# Shaping a nanobody against a Heliobacteriaceae thioredoxin family protein

The target is a thioredoxin family protein from Heliobacteriaceae: MDLLRSSSFDKVIANHDVYVVKFYTNWCPDCIRTEKGFRELASAYGDKARFGTVDAEEAASLAQNHGVRGIPTVIVFRQGKEIKRLLSKDAKTKEQIDDFLQQVLI

The starting binder is a nanobody, numbered sequentially along its chain: QVQLQESGGGLVQPGGSLRLSCAASGFTDSDAYDSWVRQAPGEGREWVSSIDIGDGTTYYADSVKGRFTIARDNVKNTLYLLMDSLKSDDTAVYYCARGDVRVFKRSWGQGTQVTVSS

This is the structural model for those sequences.
Amino acid sequence: MDLLRSSSFDKVIANHDVYVVKFYTNWCPDCIRTEKGFRELASAYGDKARFGTVDAEEAASLAQNHGVRGIPTVIVFRQGKEIKRLLSKDAKTKEQIDDFLQQVLI
Amino acid sequence: QVQLQESGGGLVQPGGSLRLSCAASGFTDSDAYDSWVRQAPGEGREWVSSIDIGDGTTYYADSVKGRFTIARDNVKNTLYLLMDSLKSDDTAVYYCARGDVRVFKRSWGQGTQVTVSS
Repeated sequence: MDLLRSSSFDKVIANHDVYVVKFYTNWCPDCIRTEKGFRELASAYGDKARFGTVDAEEAASLAQNHGVRGIPTVIVFRQGKEIKRLLSKDAKTKEQIDDFLQQVLI
Repeated sequence: QVQLQESGGGLVQPGGSLRLSCAASGFTDSDAYDSWVRQAPGEGREWVSSIDIGDGTTYYADSVKGRFTIARDNVKNTLYLLMDSLKSDDTAVYYCARGDVRVFKRSWGQGTQVTVSS
């Protein structure tokens, strides 16, 4: 699971057919609670997508440029283009993120 | 901009209790989290507990569950950490922090020392 930086984000996303990104901060409790679950989902869906994370406090401009207005936010890209996102109000548990990935990836 | 000031630290024996306070000055935004974070000598910062200011949901690190209680008095704009059954491993500087999720920024207090020693 990749840690994405502002400088490489666009290149990394474009180099994969399907890429799943979670925007997070180290101090958001829902981000902390879902960290392990997101790593498990990255393993479980590894044949369907590549997974990465962005620290929104470190990369605030990147997060803002992608319209991230809450954390965590999960965005799915296909061939470098965003196809769907999961908003923070619906991303509070591993199960909510898993349901979203099933809908988008399967 | 919020300013945060911790108090209530001190020296306590193992098995003892302390209550930390964090007074916040400024406007309280419901799109924020108040947190306790601690740092032992020579260690990185360790998240301890958080409370969602908007809905009051509480969160605890596994290392403190059942021993620590986070609470917030919204009228006084004051965050508390009630620490019971203290151990030597709890010795650290304790910081309060407020994370603003709209701008992805966190404000920090200056810290209060907690020392658990026999």

All structures and binding outcomes described here are predicted by computer, and none has been measured experimentally.

## CDR3 around target W27

What happens when G99P puts proline in the binder's CDR3 loop, replacing a glycine that grazes target W27? The variant is predicted to bind worse, so glycine stays. No reliable bound arrangement emerges. Proline restricts the backbone, and the loop may need glycine's flexibility or small size.

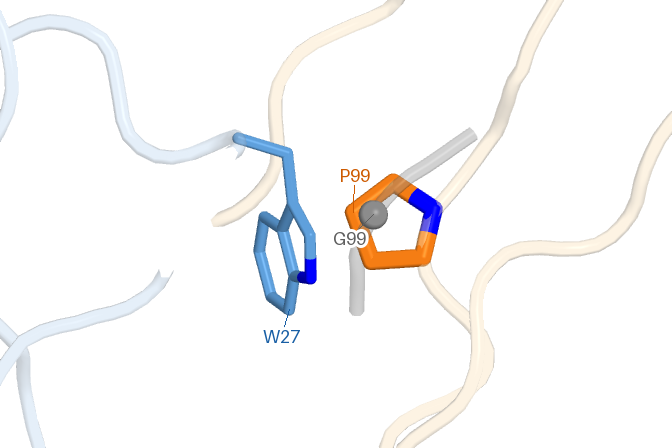
G99P is overlaid on the earlier pose beside target W27, with the old residue in gray, the new one in orange and the target in blue. These views use one predicted model apiece and draw its polar contacts as dashes; some don't hold up in repeat predictions, and the text doesn't count them.

Binder R106, also in CDR3, rests against target W27, so how does R106H fare? It is predicted to bind worse and is dropped. Its placement is uncertain, but a short, rigid histidine may be unable to follow the tryptophan surface as a flexible arginine can.

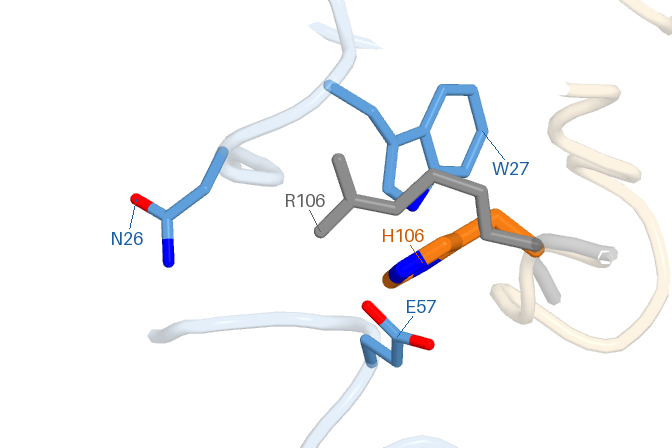
R106H is shown with target N26, W27 and E57.

Binder V101 sits against target W27 and I71, while binder K105 brushes target W27 and E57. What do V101Y and K105I do together? The pair is predicted to bind far worse, without a dependable pose, and is discarded. Tyrosine may crowd the valine's space, though losing the lysine could also matter.

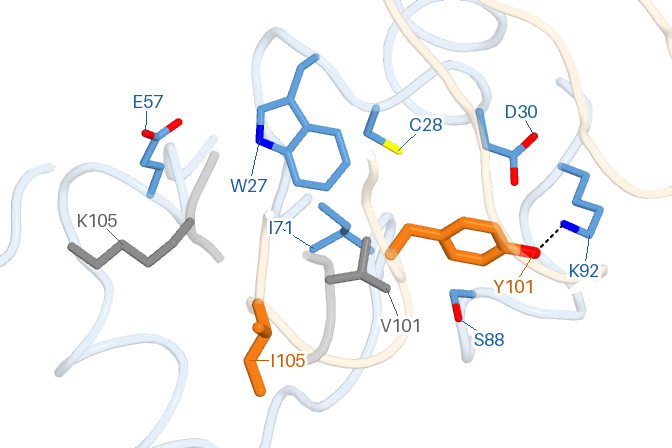
V101Y and K105I appear with target residues including W27, E57 and I71.

Does D100E, which lengthens an acidic CDR3 side chain at the edge of target W27, make a difference? This design is predicted to bind better and becomes the best design so far. The glutamate still only skims W27, but binder Y33 in CDR1 now lies against that ring. The benefit may therefore be indirect, arising from a shift in how the loops settle.

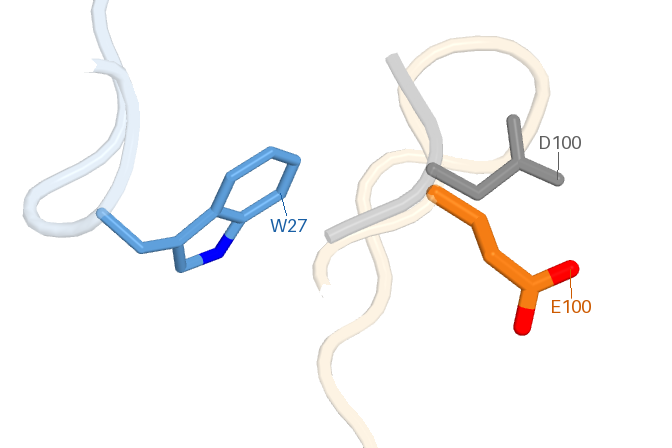
D100E is shown beside target W27.

## The binder's aromatic contacts and their neighbours

Binder F104 in CDR3 nestles among target A56, A60, A63, V68 and I71, and binder V101 leans on target W27. What if F104W enlarges one while V101A shrinks the other? The result is predicted to bind far worse, and neither substitution is kept. With no trustworthy pose, an overfilled hydrophobic patch and a lost valine contact are both plausible causes.

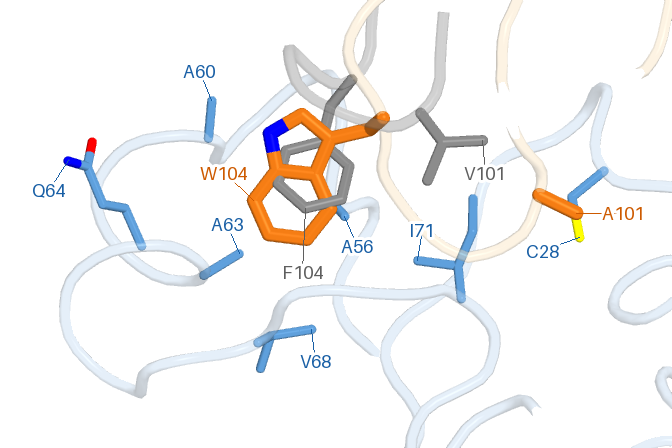
F104W and V101A appear with target residues including A56, A60, A63, V68 and I71.

How does the binder respond to Y33Q and F104L, which replace the tyrosine against target W27 and P29 and the phenylalanine in that hydrophobic patch? It is predicted to bind far worse, so both rings stay. The variant cannot be placed with confidence. Each substitution removes a broad, flat surface, and either loss could be responsible.

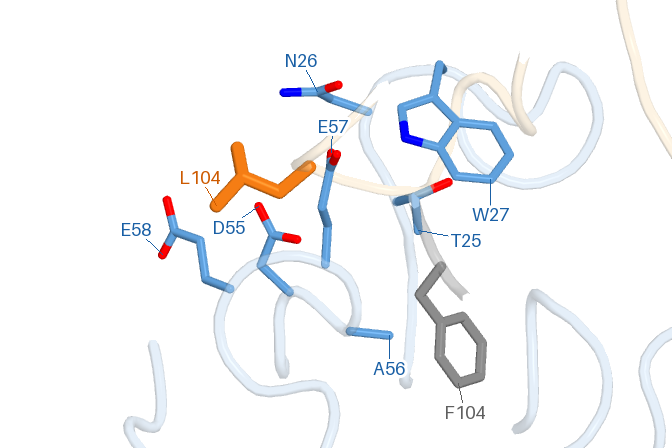
F104L is laid onto the earlier pose near target residues including W27, A56 and E57.

Binder Y59 in CDR2 contacts target P29, and binder K105 lightly meets target W27 and E57. What comes of making both aliphatic with Y59I and K105L? The design is predicted to bind far worse and is set aside. I59 reaches target P29, I32 and R33, while L105 only grazes target E57. Binder Y33 gains target C28 and binder S50 gains target P29, but binder D52 now lies near target D30. Repulsion between those acids, or loss of the tyrosine ring, may outweigh the added contacts.

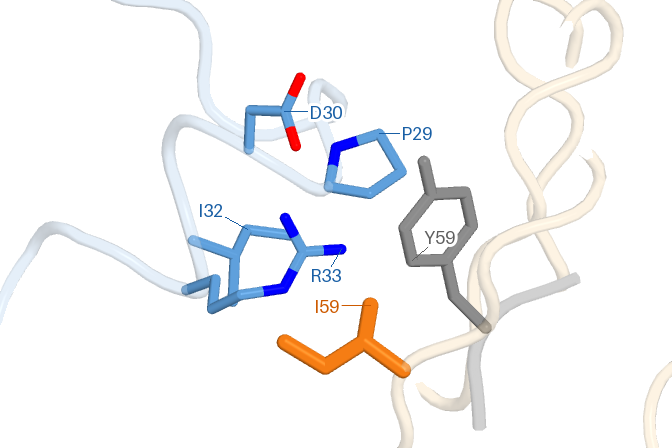
Y59I is shown with target P29, D30, I32 and R33.

Binder G99 and E100 each make only glancing contact with target W27, so what follows from G99R with E100L? This combination is predicted to bind far worse and is not retained. Its bound geometry is unresolved. Arginine may not fit where glycine does, and leucine removes the glutamate favored earlier.

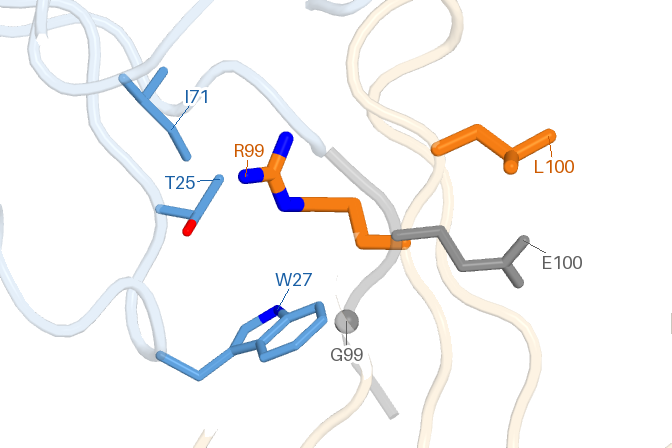
G99R and E100L appear beside target T25, W27 and I71.

What about Y59N and F104H, which put more polar side chains where the binder meets target P29 and the patch around target V68? The variant is predicted to bind far worse, and the best design so far stands. No clear pose emerges, though polar groups are probably poor partners for these nonpolar surfaces.

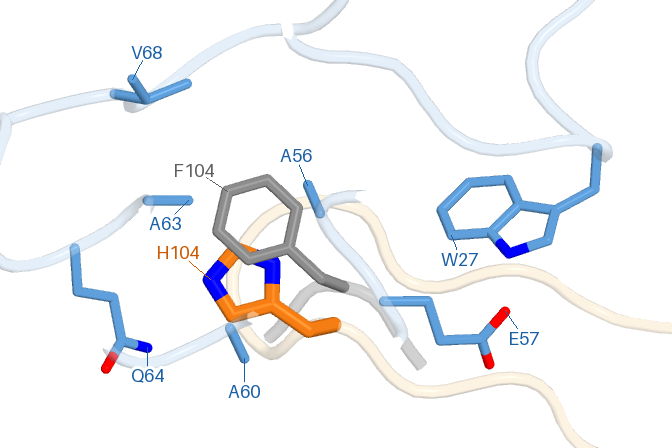
F104H is overlaid on the earlier pose among target residues including A56, A60, A63 and V68.

Binder D55 in CDR2 has no lasting target contact, while binder R106 lies along target W27 and now makes a backbone hydrogen bond to target E57. Where do D55S and R106Q lead? The pair is predicted to bind better, and both substitutions are carried forward. Q106 keeps both interactions and S55 remains uninvolved, so the contacts do not explain the gain, and neither substitution can take sole credit.

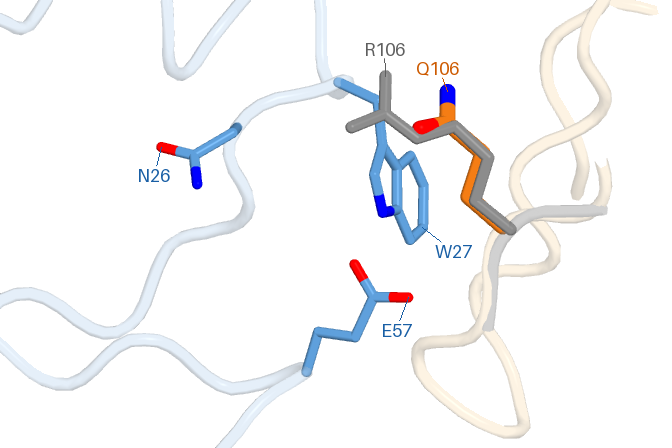
R106Q is shown with target N26, W27 and E57.

Suppose S50Y enlarges a CDR2 serine that just reaches target P29, while F104I puts a branched side chain in the hydrophobic patch: what then? The design is predicted to bind far worse and is abandoned. It has no reliable pose. Tyrosine might crowd the proline, or isoleucine might cover the patch less well than a flat ring.

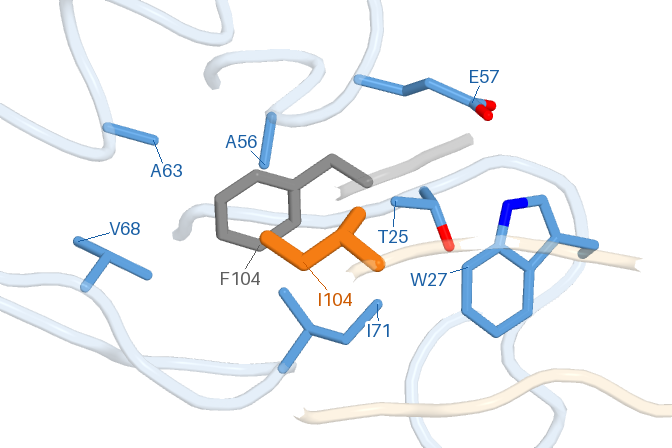
F104I appears with target residues including A56, A63, V68 and I71.

## CDR1, CDR2 and the target helix at P29

In the best design so far, binder Y59 lies against target P29 and R33. How does Y59R alone compare? It is predicted to bind far worse, so tyrosine remains. Arginine touches the same two residues but brings its positive charge close to target R33. Repulsion probably adds to the cost of losing the ring.

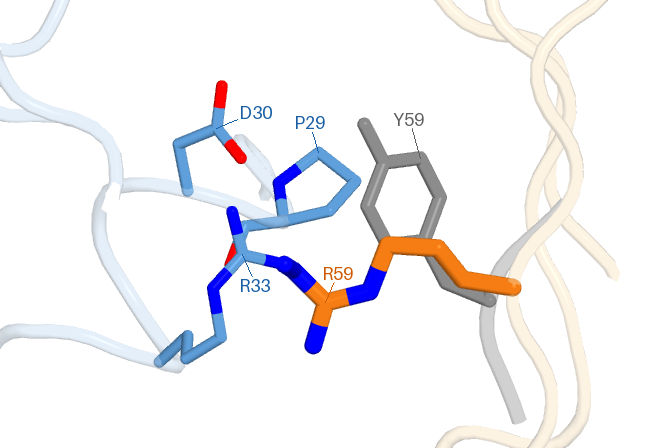
Y59R is shown with target P29, D30 and R33.

Neither binder S30 in CDR1 nor binder D52 in CDR2 touches the target consistently, so do S30D and D52N matter? The variant is predicted to bind about as well as the best design so far, which stays in place. Neither new residue makes a steady contact, suggesting that these charge changes lie outside the working interface.

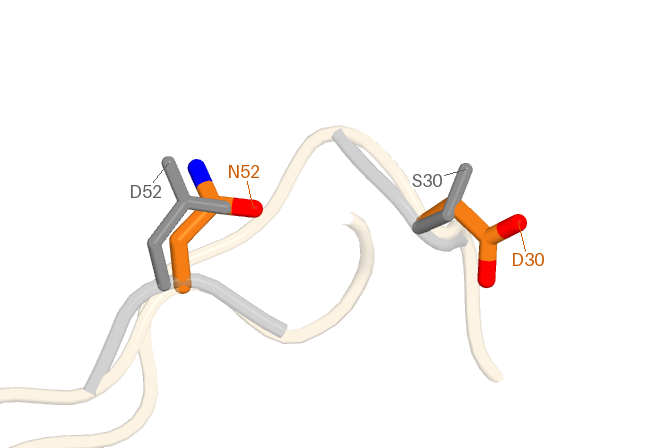
S30D and D52N are shown with no target residue near enough to draw.

## The target surface around W27, P29 and I71

What does V101S do, trading the binder valine against target W27 for a small hydroxyl side chain? The serine version is predicted to bind far worse and is rejected. S101 only brushes target W27, R69 and I71, and binder R102 ends up near the similarly charged target R69. Lost nonpolar contact and new repulsion may both contribute.

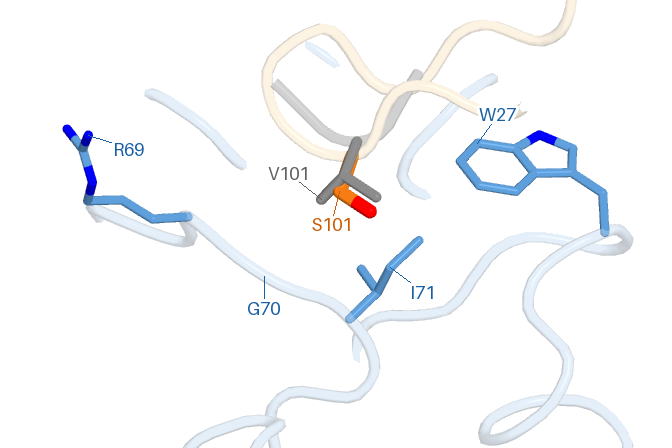
V101S appears with target W27, R69, G70 and I71.

Binder Y33 spans target W27 and P29, while binder K105 skims target W27 and E57. How do Y33K and K105N turn out? Together they are predicted to bind far worse, and neither is adopted. The pose is uncertain. A charged lysine seems a poor replacement for a ring touching two other rings, although this step does not isolate it.

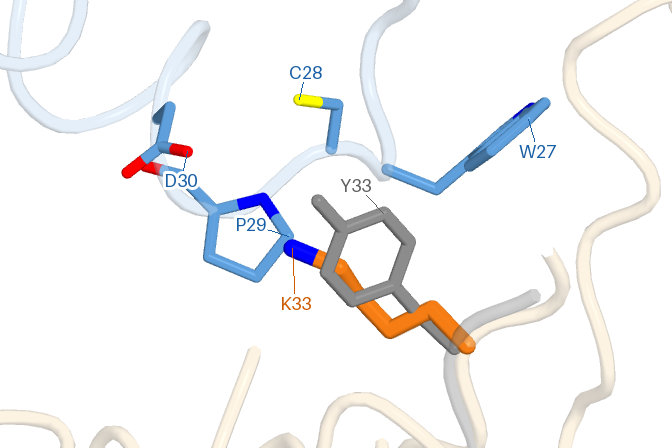
Y33K is laid onto the earlier pose beside target W27, C28, P29 and D30.

What happens with F104H by itself, changing only the binder ring among target A56, A60, A63, V68 and I71? This variant is predicted to bind far worse, so phenylalanine is retained. No convincing pose results, but here the loss traces to one position. Histidine is smaller and more polar, and these target side chains offer no hydrogen bonds to repay its likely separation from water.

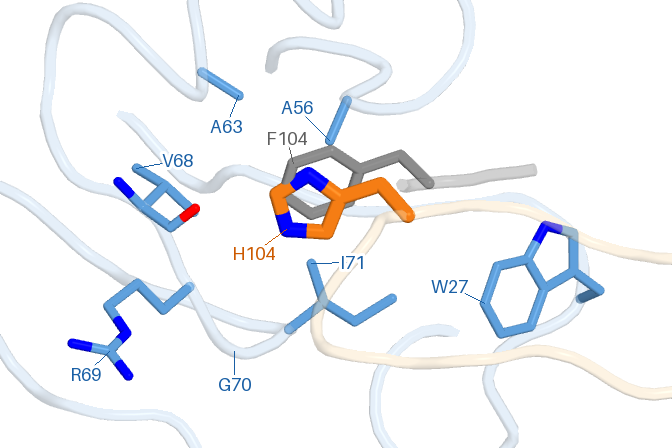
F104H is shown among target residues including A56, A63, V68 and I71.

Can glutamine stand in for the binder tyrosine against target P29 and R33, as Y59Q? The design is predicted to bind far worse, and Y59 stays. Q59 keeps contact with target P29 and forms hydrogen bonds to target D30 and R33, but binder Y33 loses its hold on target W27. The new bonds apparently cannot replace a ring that may also help position neighbouring contacts.

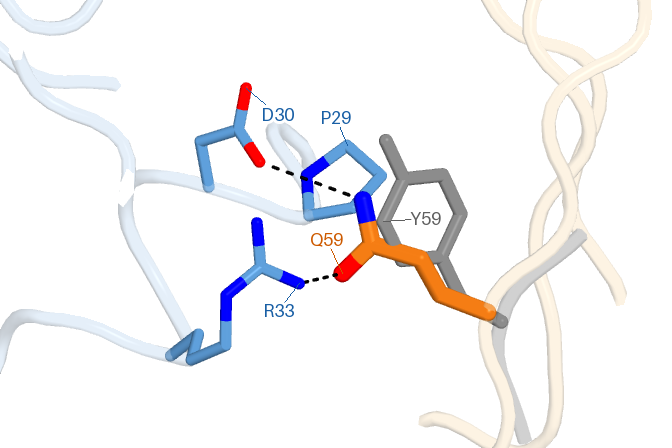
Y59Q appears with target P29, D30 and R33.

Binder E100 grazes target W27 and binder V101 presses against it, so what if E100Y and V101W offer it aromatic partners? The pair is predicted to bind far worse and is left behind. No dependable arrangement is found. Adjacent bulky rings may be more than the loop can accommodate, and losing the glutamate may also cost something.

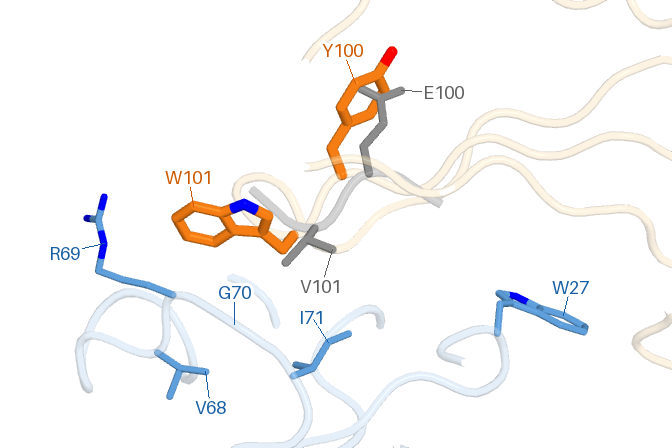
V101W and E100Y are shown with target W27, V68, R69, G70 and I71.

Binder Q106 lies along target W27 and makes a backbone hydrogen bond to target E57. What is the effect of Q106M, with a similar length but less polarity? Methionine is predicted to bind worse, so glutamine is kept. Both interactions persist, leaving the difference unexplained by contacts. A polar tip may simply suit this location better.

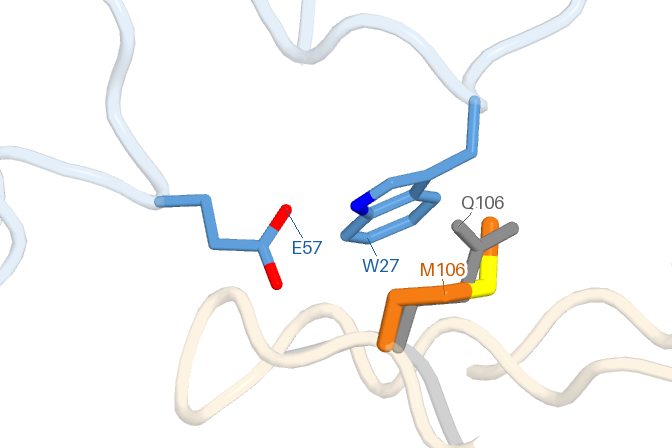
Q106M appears beside target W27 and E57.

## The interface as a whole

The best design overall carries D55S, D100E and R106Q: QVQLQESGGGLVQPGGSLRLSCAASGFTDSDAYDSWVRQAPGEGREWVSSIDIGSGTTYYADSVKGRFTIARDNVKNTLYLLMDSLKSDDTAVYYCARGEVRVFKQSWGQGTQVTVSS

It is predicted to bind far better than the starting nanobody, with moderate confidence in the modelled interface.

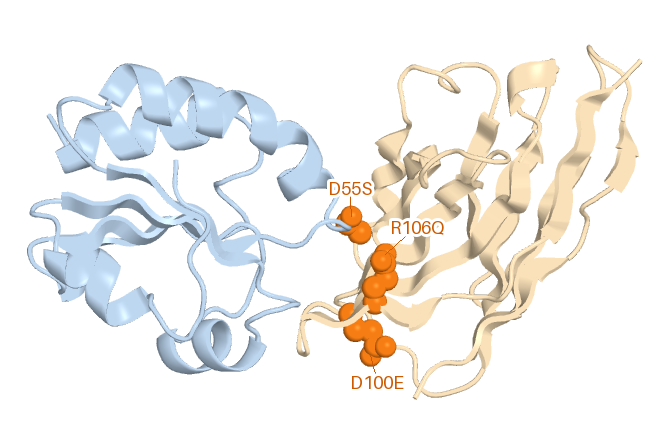
The final complex shows the target in pale blue and the binder in pale orange, with side chains that differ from the start as orange spheres.

The predictions favor a binder that covers the target's nonpolar surfaces with closely fitting side chains. Phenylalanine at binder position 104 suits the patch of target A56, A60, A63, V68 and I71. A compact valine at 101 suits target W27, and tyrosine at 59 suits target P29 and R33. Single substitutions support all three choices. Binder Y33 bridges target W27 and P29, though it is only changed alongside other residues, and binder framework residue W47 meets target I32 but is never varied.

Around this core, the predictions favor glycine at binder position 99, glutamate at 100, and glutamine at 106 together with serine at 55. They disfavor polar replacements at 59, 101 and 104, and designs that bring like charges near target D30, R33 or R69. Every design with a bulkier residue at 101 or 104 is also predicted to bind far worse, although each carries a second substitution. Extra contacts or hydrogen bonds do not make up for losing the ring at 59 in these models, so preserving the fit of the core comes first.